# Nanobody binding to a Psychrobacter colicin immunity protein

Target, the colicin immunity protein from Psychrobacter: MNELIKAELLELRRHILADYQPTKVSIQAMKFLLDYSNEIPYELQSDLHSLIAMDMDEFILPQEECIKIIDRLIAWRS

Starting nanobody, numbered sequentially: QVQLQESGGGLVQPGGSLRLSCSASGSIFRILMMGWYRQALGKQRELVANILRSGNAEYIDSVKGRFTISRDNAKNMVYLQMNSLKPEDTAVYFCNALVLLSSSGRDYSMYWGQGTQVTVSS

Backbone model:
């Protein structure tokens, strides 16, 4: 597991709880998918796609759903 | 399904400029993300820039201030304006797109173009 990825996800988690901005989350999800797609299981890549989709208003997820997705990513291969 | 076509590559002297274009066609509901990657001879393909449908963009440090990514959502086009080109920018440049294939919000697929050569040499 890349500890830098885990640290970045924990920081993103903290930002969502403090000030949820779906556009910022979608940008970070874009980075994770493109940088780490070969290391991320297919099931979790679908989760990243859902976060990326939040760039569009009709696909914005509730804050709590974003947190659940991020917690799945943090727990992967812990 | 979906095809990406790059254009605008070529040979240019150091300090010169090029503008790359990429069009996406096929069965597309929406394109979530478009980007440019490059691959120099003998190297791994690397990210250059990405842009979301909203226009939010990200660049690698080595191109910030020199390259500008933009997109035209109505035409499914992405562009890379490359200024102040350096020999180290020489590579095959690939367009990619994360495409939503239907209105369900779950039919995502990543597509890649065939690449266009950019050569910066005196």
């Amino acid at each position: 597991m890349n500890e830098l990825i885990k640290a970045e996800l924990l920081e993103l988690r903290r930002h969502i709880l403090a000030d949820y901005q779906p556009t910022k989350v979608s940008i970070q999800a874009m980075k994770f998918l493109l940088d780490y797609s070969n290391e991320i299981p297919y099931e979790l890549q679908s989760d990243l796609h859902s976060l990326i989709a939040m760039d569009m208003d009709e696909f914005i997820l509730p804050q709590e759903e974003c947190i659940k997705i991020i917690d799945r990513l943090i727990a992967w291969r812990s | 399904q979906v095809q990406l076509q790059e254009s605008g590559g070529g040979l240019v002297q150091p300090g010169g400029s090029l503008r790359l274009s990429c069009s996406a066609s096929g069965s597309i509901f929406r394109i979530l993300m478009m980007g440019w990657y490059r691959q120099a001879l003998g190297k791994q393909r690397e990210l250059v820039a990405n842009i979301l449908r909203s226009g939010n963009a990200e660049y690698i440090d080595s191109v910030k201030g020199r390259f500008t990514i933009s997109r035209d959502n109505a035409k499914n086009m992405v562009y890379l304006q490359m200024n102040s080109l350096k020999p180290e920018d020489t590579a095959v440049y690939f367009c990619n797109a994360l495409v939503l294939l239907s209105s369900s919000g779950r039919d995502y697929s990543m597509y890649w173009g065939q690449g266009t050569q950019v050569t910066v040499s005196s």

All structures and changes in binding described here are computed predictions, not laboratory measurements.

## CDR1 and CDR2 against the target's Met30 and Asp55

The first step, N56R/Y59W, leaves predicted binding unchanged. The binder's Arg56 still packs on the target's Ile27 and adds a salt bridge to its Asp55, but binder Leu52 loses Ile27, and Trp59 only grazes target Leu34. The starting design remains the parent, the best design so far on which each step builds.

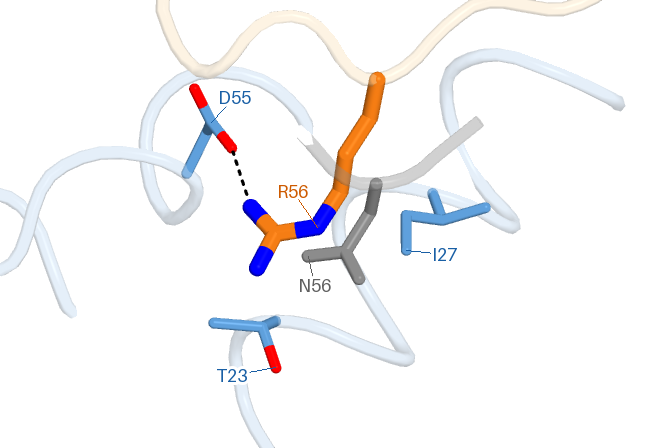
N56R near the target's Ile27 and Asp55, with the old side chain gray, the new one orange and target residues blue. The close-ups each come from a single predicted structure, whose polar contacts are dashed; the text follows the consensus of the predictions, so the two can differ.

L32V/R53Y is also predicted to be neutral and is not kept. Binder Val32 adds the target's Ile52 to the Ala53 and Met56 contacts that leucine makes. Like arginine, binder Tyr53 packs on Met56 and forms a backbone hydrogen bond to target Asp55, a bond that needs no particular side chain.

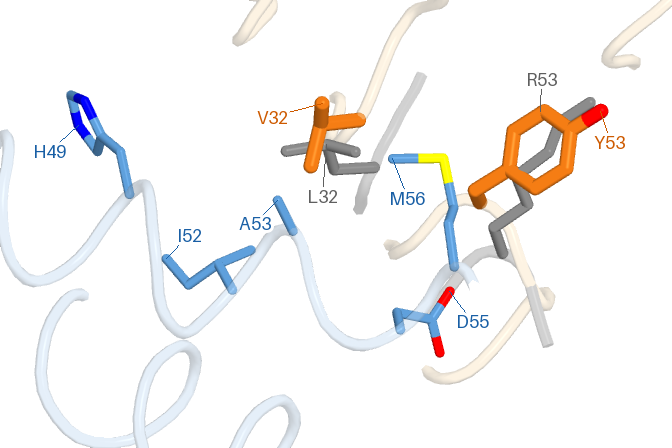
L32V/R53Y with the target's Ile52, Ala53, Asp55 and Met56.

With L52V/N56T, predicted binding is reduced, and the pair is dropped. In the parent, binder Leu52 rests on the target's Ser26, Ile27, Met30 and Asp55, and binder Asn56 on Ile27. The variant cannot be placed reliably on the target, so its contacts offer no explanation.

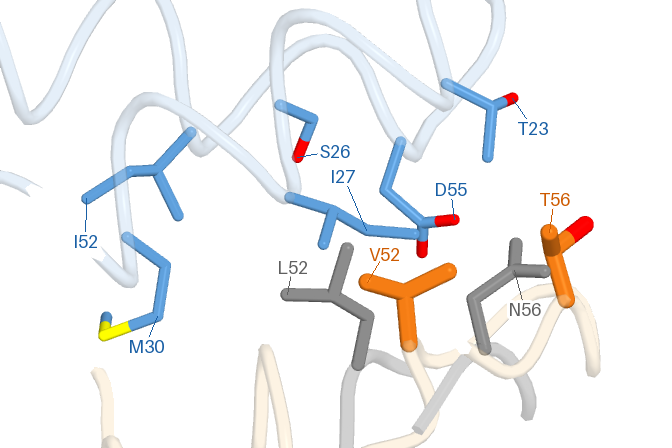
L52V/N56T with the target's Ser26, Ile27, Met30 and Asp55.

M33L/S109D makes no predicted difference, and the parent stays. Binder Leu33 preserves methionine's hydrophobic contact with target Met30 and also reaches target Ile52. Position 109 in CDR3 has no stable contact as serine or aspartate.

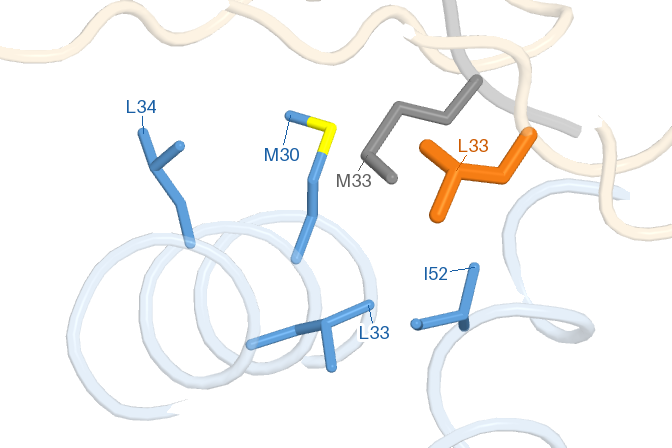
M33L beside the target's Met30 and Ile52.

Predicted binding is unchanged by R53Y/E58Q, which is set aside. Binder Tyr53 again reproduces arginine's contacts. Binder Gln58 gives up glutamate's salt bridge to target Lys31 and packs on the target's Met30, Lys31 and Leu34, suggesting that the charge pair is dispensable.

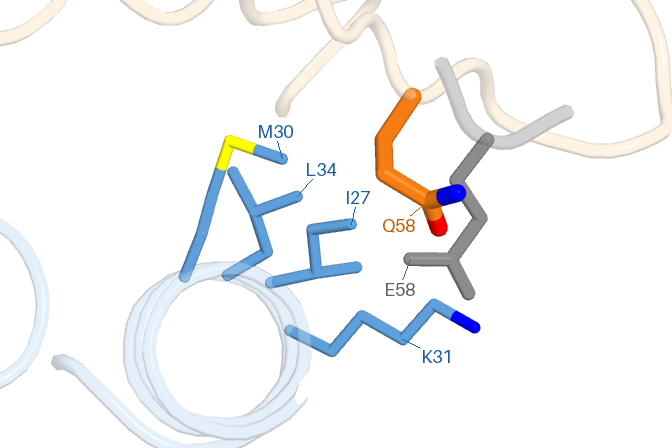
E58Q beside the target's Met30, Lys31 and Leu34.

## The target's His49 to Asp55 stretch and the helix bearing Lys31

S54G/Y108N has a neutral predicted effect and is not retained. Binder Gly54 keeps the backbone hydrogen bond to target Asp55 but loses serine's additional one. Binder Asn108 leaves the target's Ala53, while staying against its His49 and gaining a hydrogen bond there. These changes may offset each other.

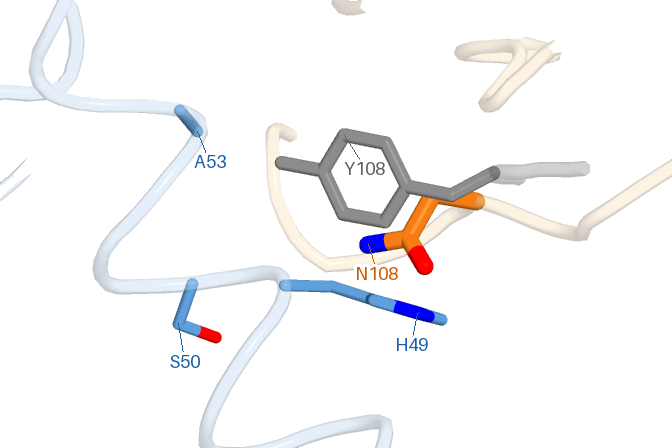
Y108N near the target's His49 and Ala53.

For M33Q/E58D, the predicted effect is negative, so the parent stands. One replacement puts a polar amide where binder Met33 packs on target Met30, and the other shortens the acid that pairs with target Lys31. Either could be responsible, and the modelled complex is too uncertain to tell.

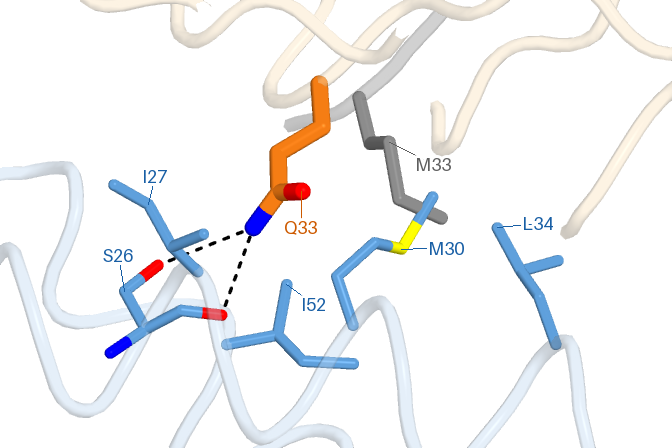
M33Q with the target's Met30, Leu34 and Ile52.

R53H/E58V improves predicted binding and becomes the parent. Binder His53 keeps arginine's contacts with the target's Asp55 and Met56. Binder Val58 trades the salt bridge for packing on the target's Met30 and Lys31. A small nonpolar side chain may suit this surface better than glutamate or glutamine, though neither replacement is tested alone.

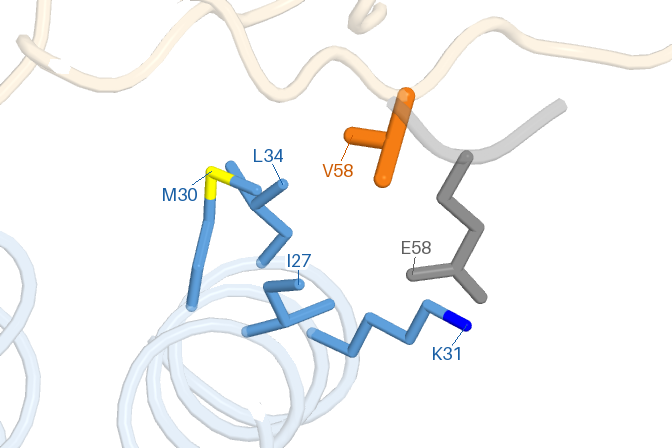
E58V beside the target's Met30, Lys31 and Leu34.

S54D/Y108H reduces predicted binding and is discarded. Binder Asp54 retains the backbone bond to target Asp55, but replaces serine's other hydrogen bond with a close approach of like charges. Binder His108 packs on the target's Ser46 and His49 and loses Ala53. Since S54G/Y108N tolerates similar losses, repulsion is the likelier cause.

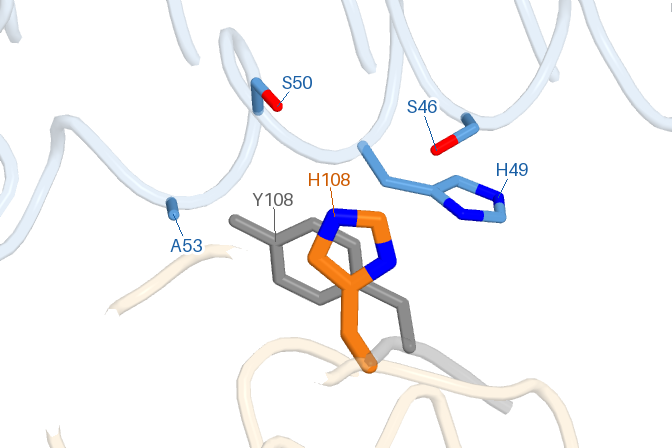
Y108H with the target's Ser46, His49 and Ala53.

## CDR1 and CDR3 around the target's Phe59

Predicted binding is improved by L32P/Y108L, and both replacements are carried forward. Binder Pro32 holds the target's Ala53 and Met56 and adds its Phe59, while binder Leu108 shifts from His49 and Ala53 to Phe59. The binder's Arg30 and Met110 also gain packing on target Glu58 and His49, respectively. Nonpolar groups gathering around the aromatic ring plausibly contribute to the gain.

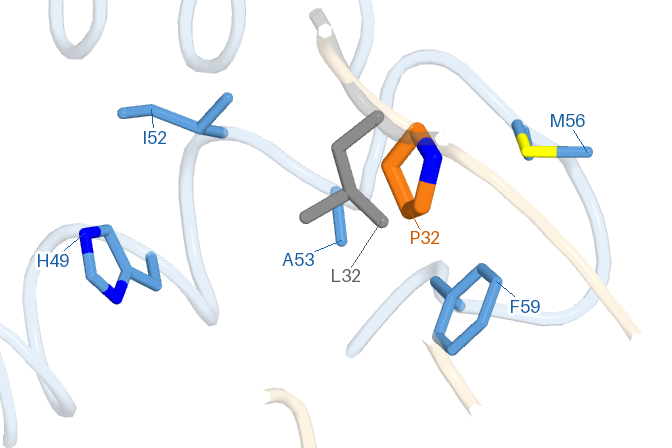
L32P beside the target's Ala53, Met56 and Phe59.

The predicted effect of L52V/L100V is positive, making this the new parent. Binder Val52 keeps the target's Met30 and Asp55 but releases Ser26 and Ile27, and binder Val100 stays on target Phe59. Binder Leu108 gains the target's His49 and Ala53, whereas the binder's Met33 and Asn50 lose packing on Met30, and its Val58 on Lys31. The shorter side chains may let the binder settle differently. The earlier reduction with L52V/N56T may therefore reflect Thr56 or the different parent.

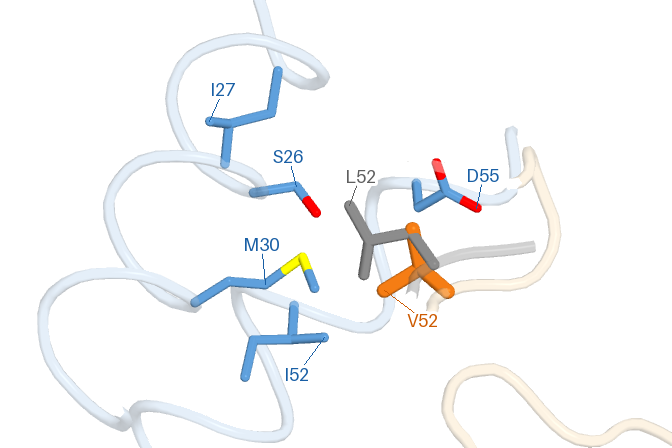
L52V with the target's Ser26, Ile27, Met30 and Asp55.

F29H/R106I leaves predicted binding where it was and is not adopted. Both original residues only brush the target. Binder His29 gains a hydrogen bond to target Glu58, but binder Arg30 stops packing on that residue, and binder Ile106 makes no lasting contact.

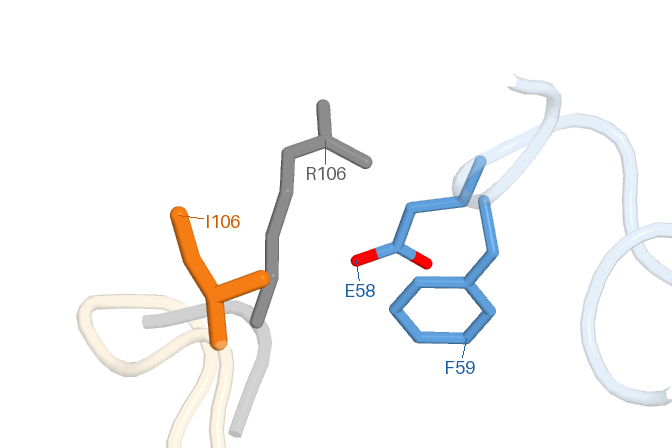
R106I near the target's Glu58 and Phe59.

## The target's His49 to Phe59 surface and nearby Met30

No predicted change follows H53Y/M110K, and the parent is kept. Binder Tyr53 matches histidine's contacts with the target's Asp55 and Met56. Binder Lys110 packs on target His49 as methionine does, presumably through its long aliphatic chain.

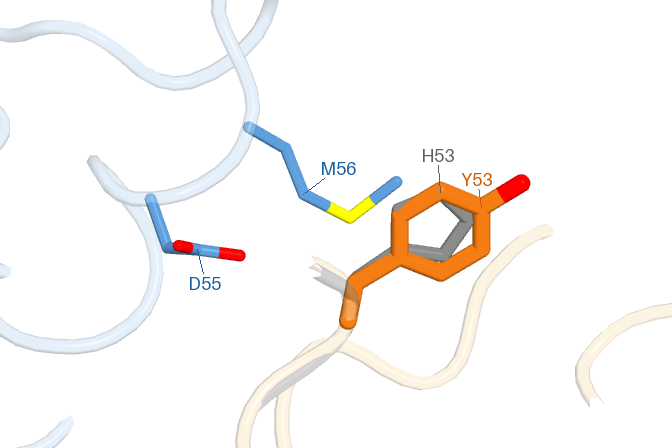
H53Y beside the target's Asp55 and Met56.

P32D/Y59V sharply reduces predicted binding and is rejected. Binder Asp32 stays on the target's Ala53 and Met56, but loses Phe59 and brings a negative charge near target Asp55. Binder Ser54 loses a hydrogen bond to Asp55, and binder Arg30 its packing on target Glu58 and Phe59, although binder Asn50 regains Met30. Binder position 59 remains marginal, so the acid in a site that accepts leucine, valine and proline is the probable cause.

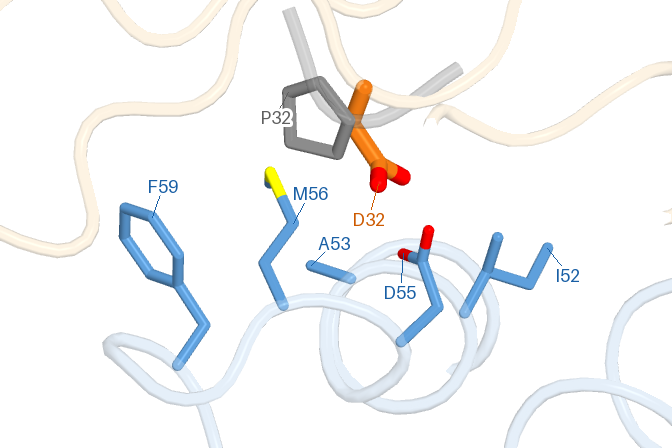
P32D with the target's Ala53, Asp55, Met56 and Phe59.

With L98F/V100P, the predicted effect is strongly negative, and neither replacement is kept. The binder's Phe98 and Pro100 still touch target His49 and Phe59, respectively. However, binder Leu108 comes away from His49 and Ala53, and binder Met110 picks up target Tyr42. The bulkier ring or proline's constrained backbone may reshape CDR3.

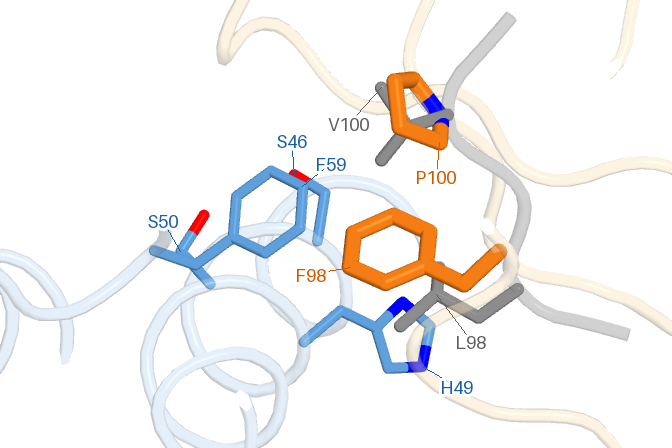
L98F/V100P with the target's His49 and Phe59.

Predicted binding is greatly reduced by M33Y/N50Y, so the parent remains. Binder Tyr50 packs on target Met30, which asparagine only skims, but binder Tyr33 loses methionine's contact with target Ile52. The binder's Arg30 and Leu108 also lose packing on target Glu58 and Ala53, respectively. The added aromatic bulk may crowd the centre of the interface.

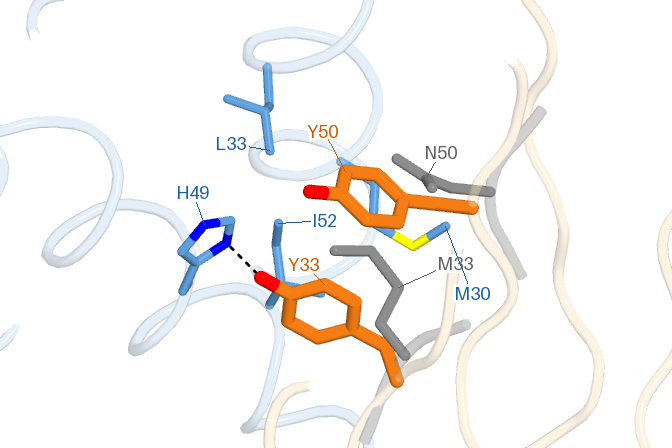
M33Y/N50Y with the target's Met30, Leu33 and Ile52.

H53Y/A57Y is neutral for predicted binding and is not carried forward. Binder Tyr53 maintains the contacts with target Asp55 and Met56. Despite its size, binder Tyr57 only grazes target Met30, as alanine does.

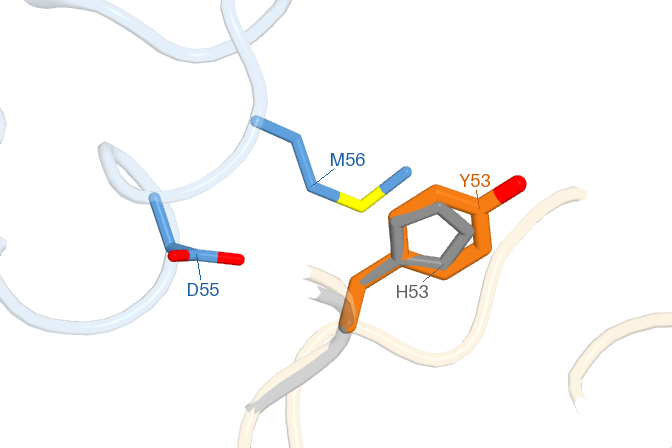
H53Y next to the target's Asp55 and Met56.

H53T/A57V likewise leaves predicted binding unchanged, and the parent stays. Even the small Thr53 preserves the binder's backbone bond to target Asp55 and its packing on Met56. Binder Val57 remains at the margin of target Met30.

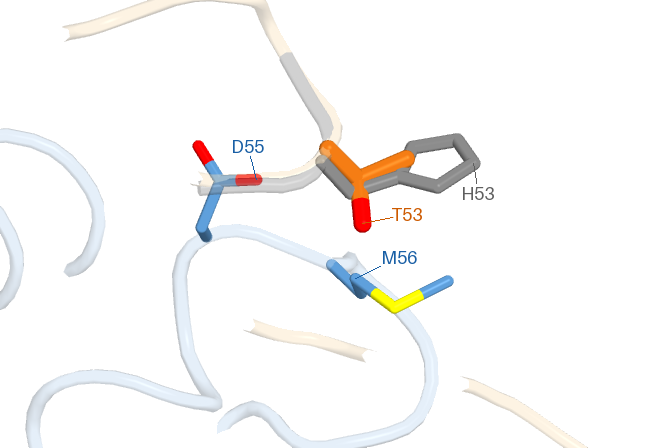
H53T next to the target's Asp55 and Met56.

## The interface as a whole

The best design carries L32P/L52V/R53H/E58V/L100V/Y108L. Its predicted binding is much improved over the start, and its interface is modelled with confidence.

Final nanobody: QVQLQESGGGLVQPGGSLRLSCSASGSIFRIPMMGWYRQALGKQRELVANIVHSGNAVYIDSVKGRFTISRDNAKNMVYLQMNSLKPEDTAVYFCNALVVLSSSGRDLSMYWGQGTQVTVSS

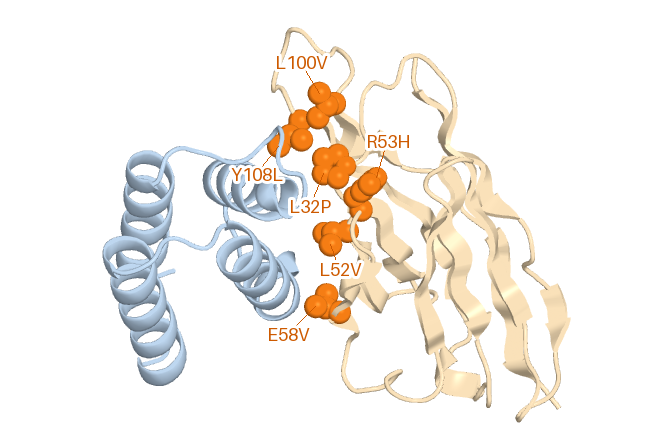
The final complex, with the target pale blue, the binder pale orange and side chains that differ from the start as orange spheres.

The predictions favor compact nonpolar side chains on the target's hydrophobic surfaces. In the binder, Pro32 covers the target's Ala53, Met56 and Phe59, Val100 adjoins Phe59, and Leu98, Leu108 and Met110 surround target His49. The binder's Met33 meets target Ile52, its Val52 and Val58 cover Met30, and its Val58 and framework Leu47 and Ile60 meet Leu34.

Polar anchoring centres on the target's acids. Binder Arg30 forms a salt bridge with target Glu58, and binder positions 53 and 54 make backbone hydrogen bonds to target Asp55. Position 53 accepts varied side chains, while 54 appears to suit a small, uncharged one. A salt bridge to target Lys31 is not required.

The predictions argue against acids at binder positions 32 and 54, near target Asp55, against paired tyrosines at 33 and 50, and against Phe98 together with Pro100. Because every step combines replacements, these preferences remain inferences about individual positions.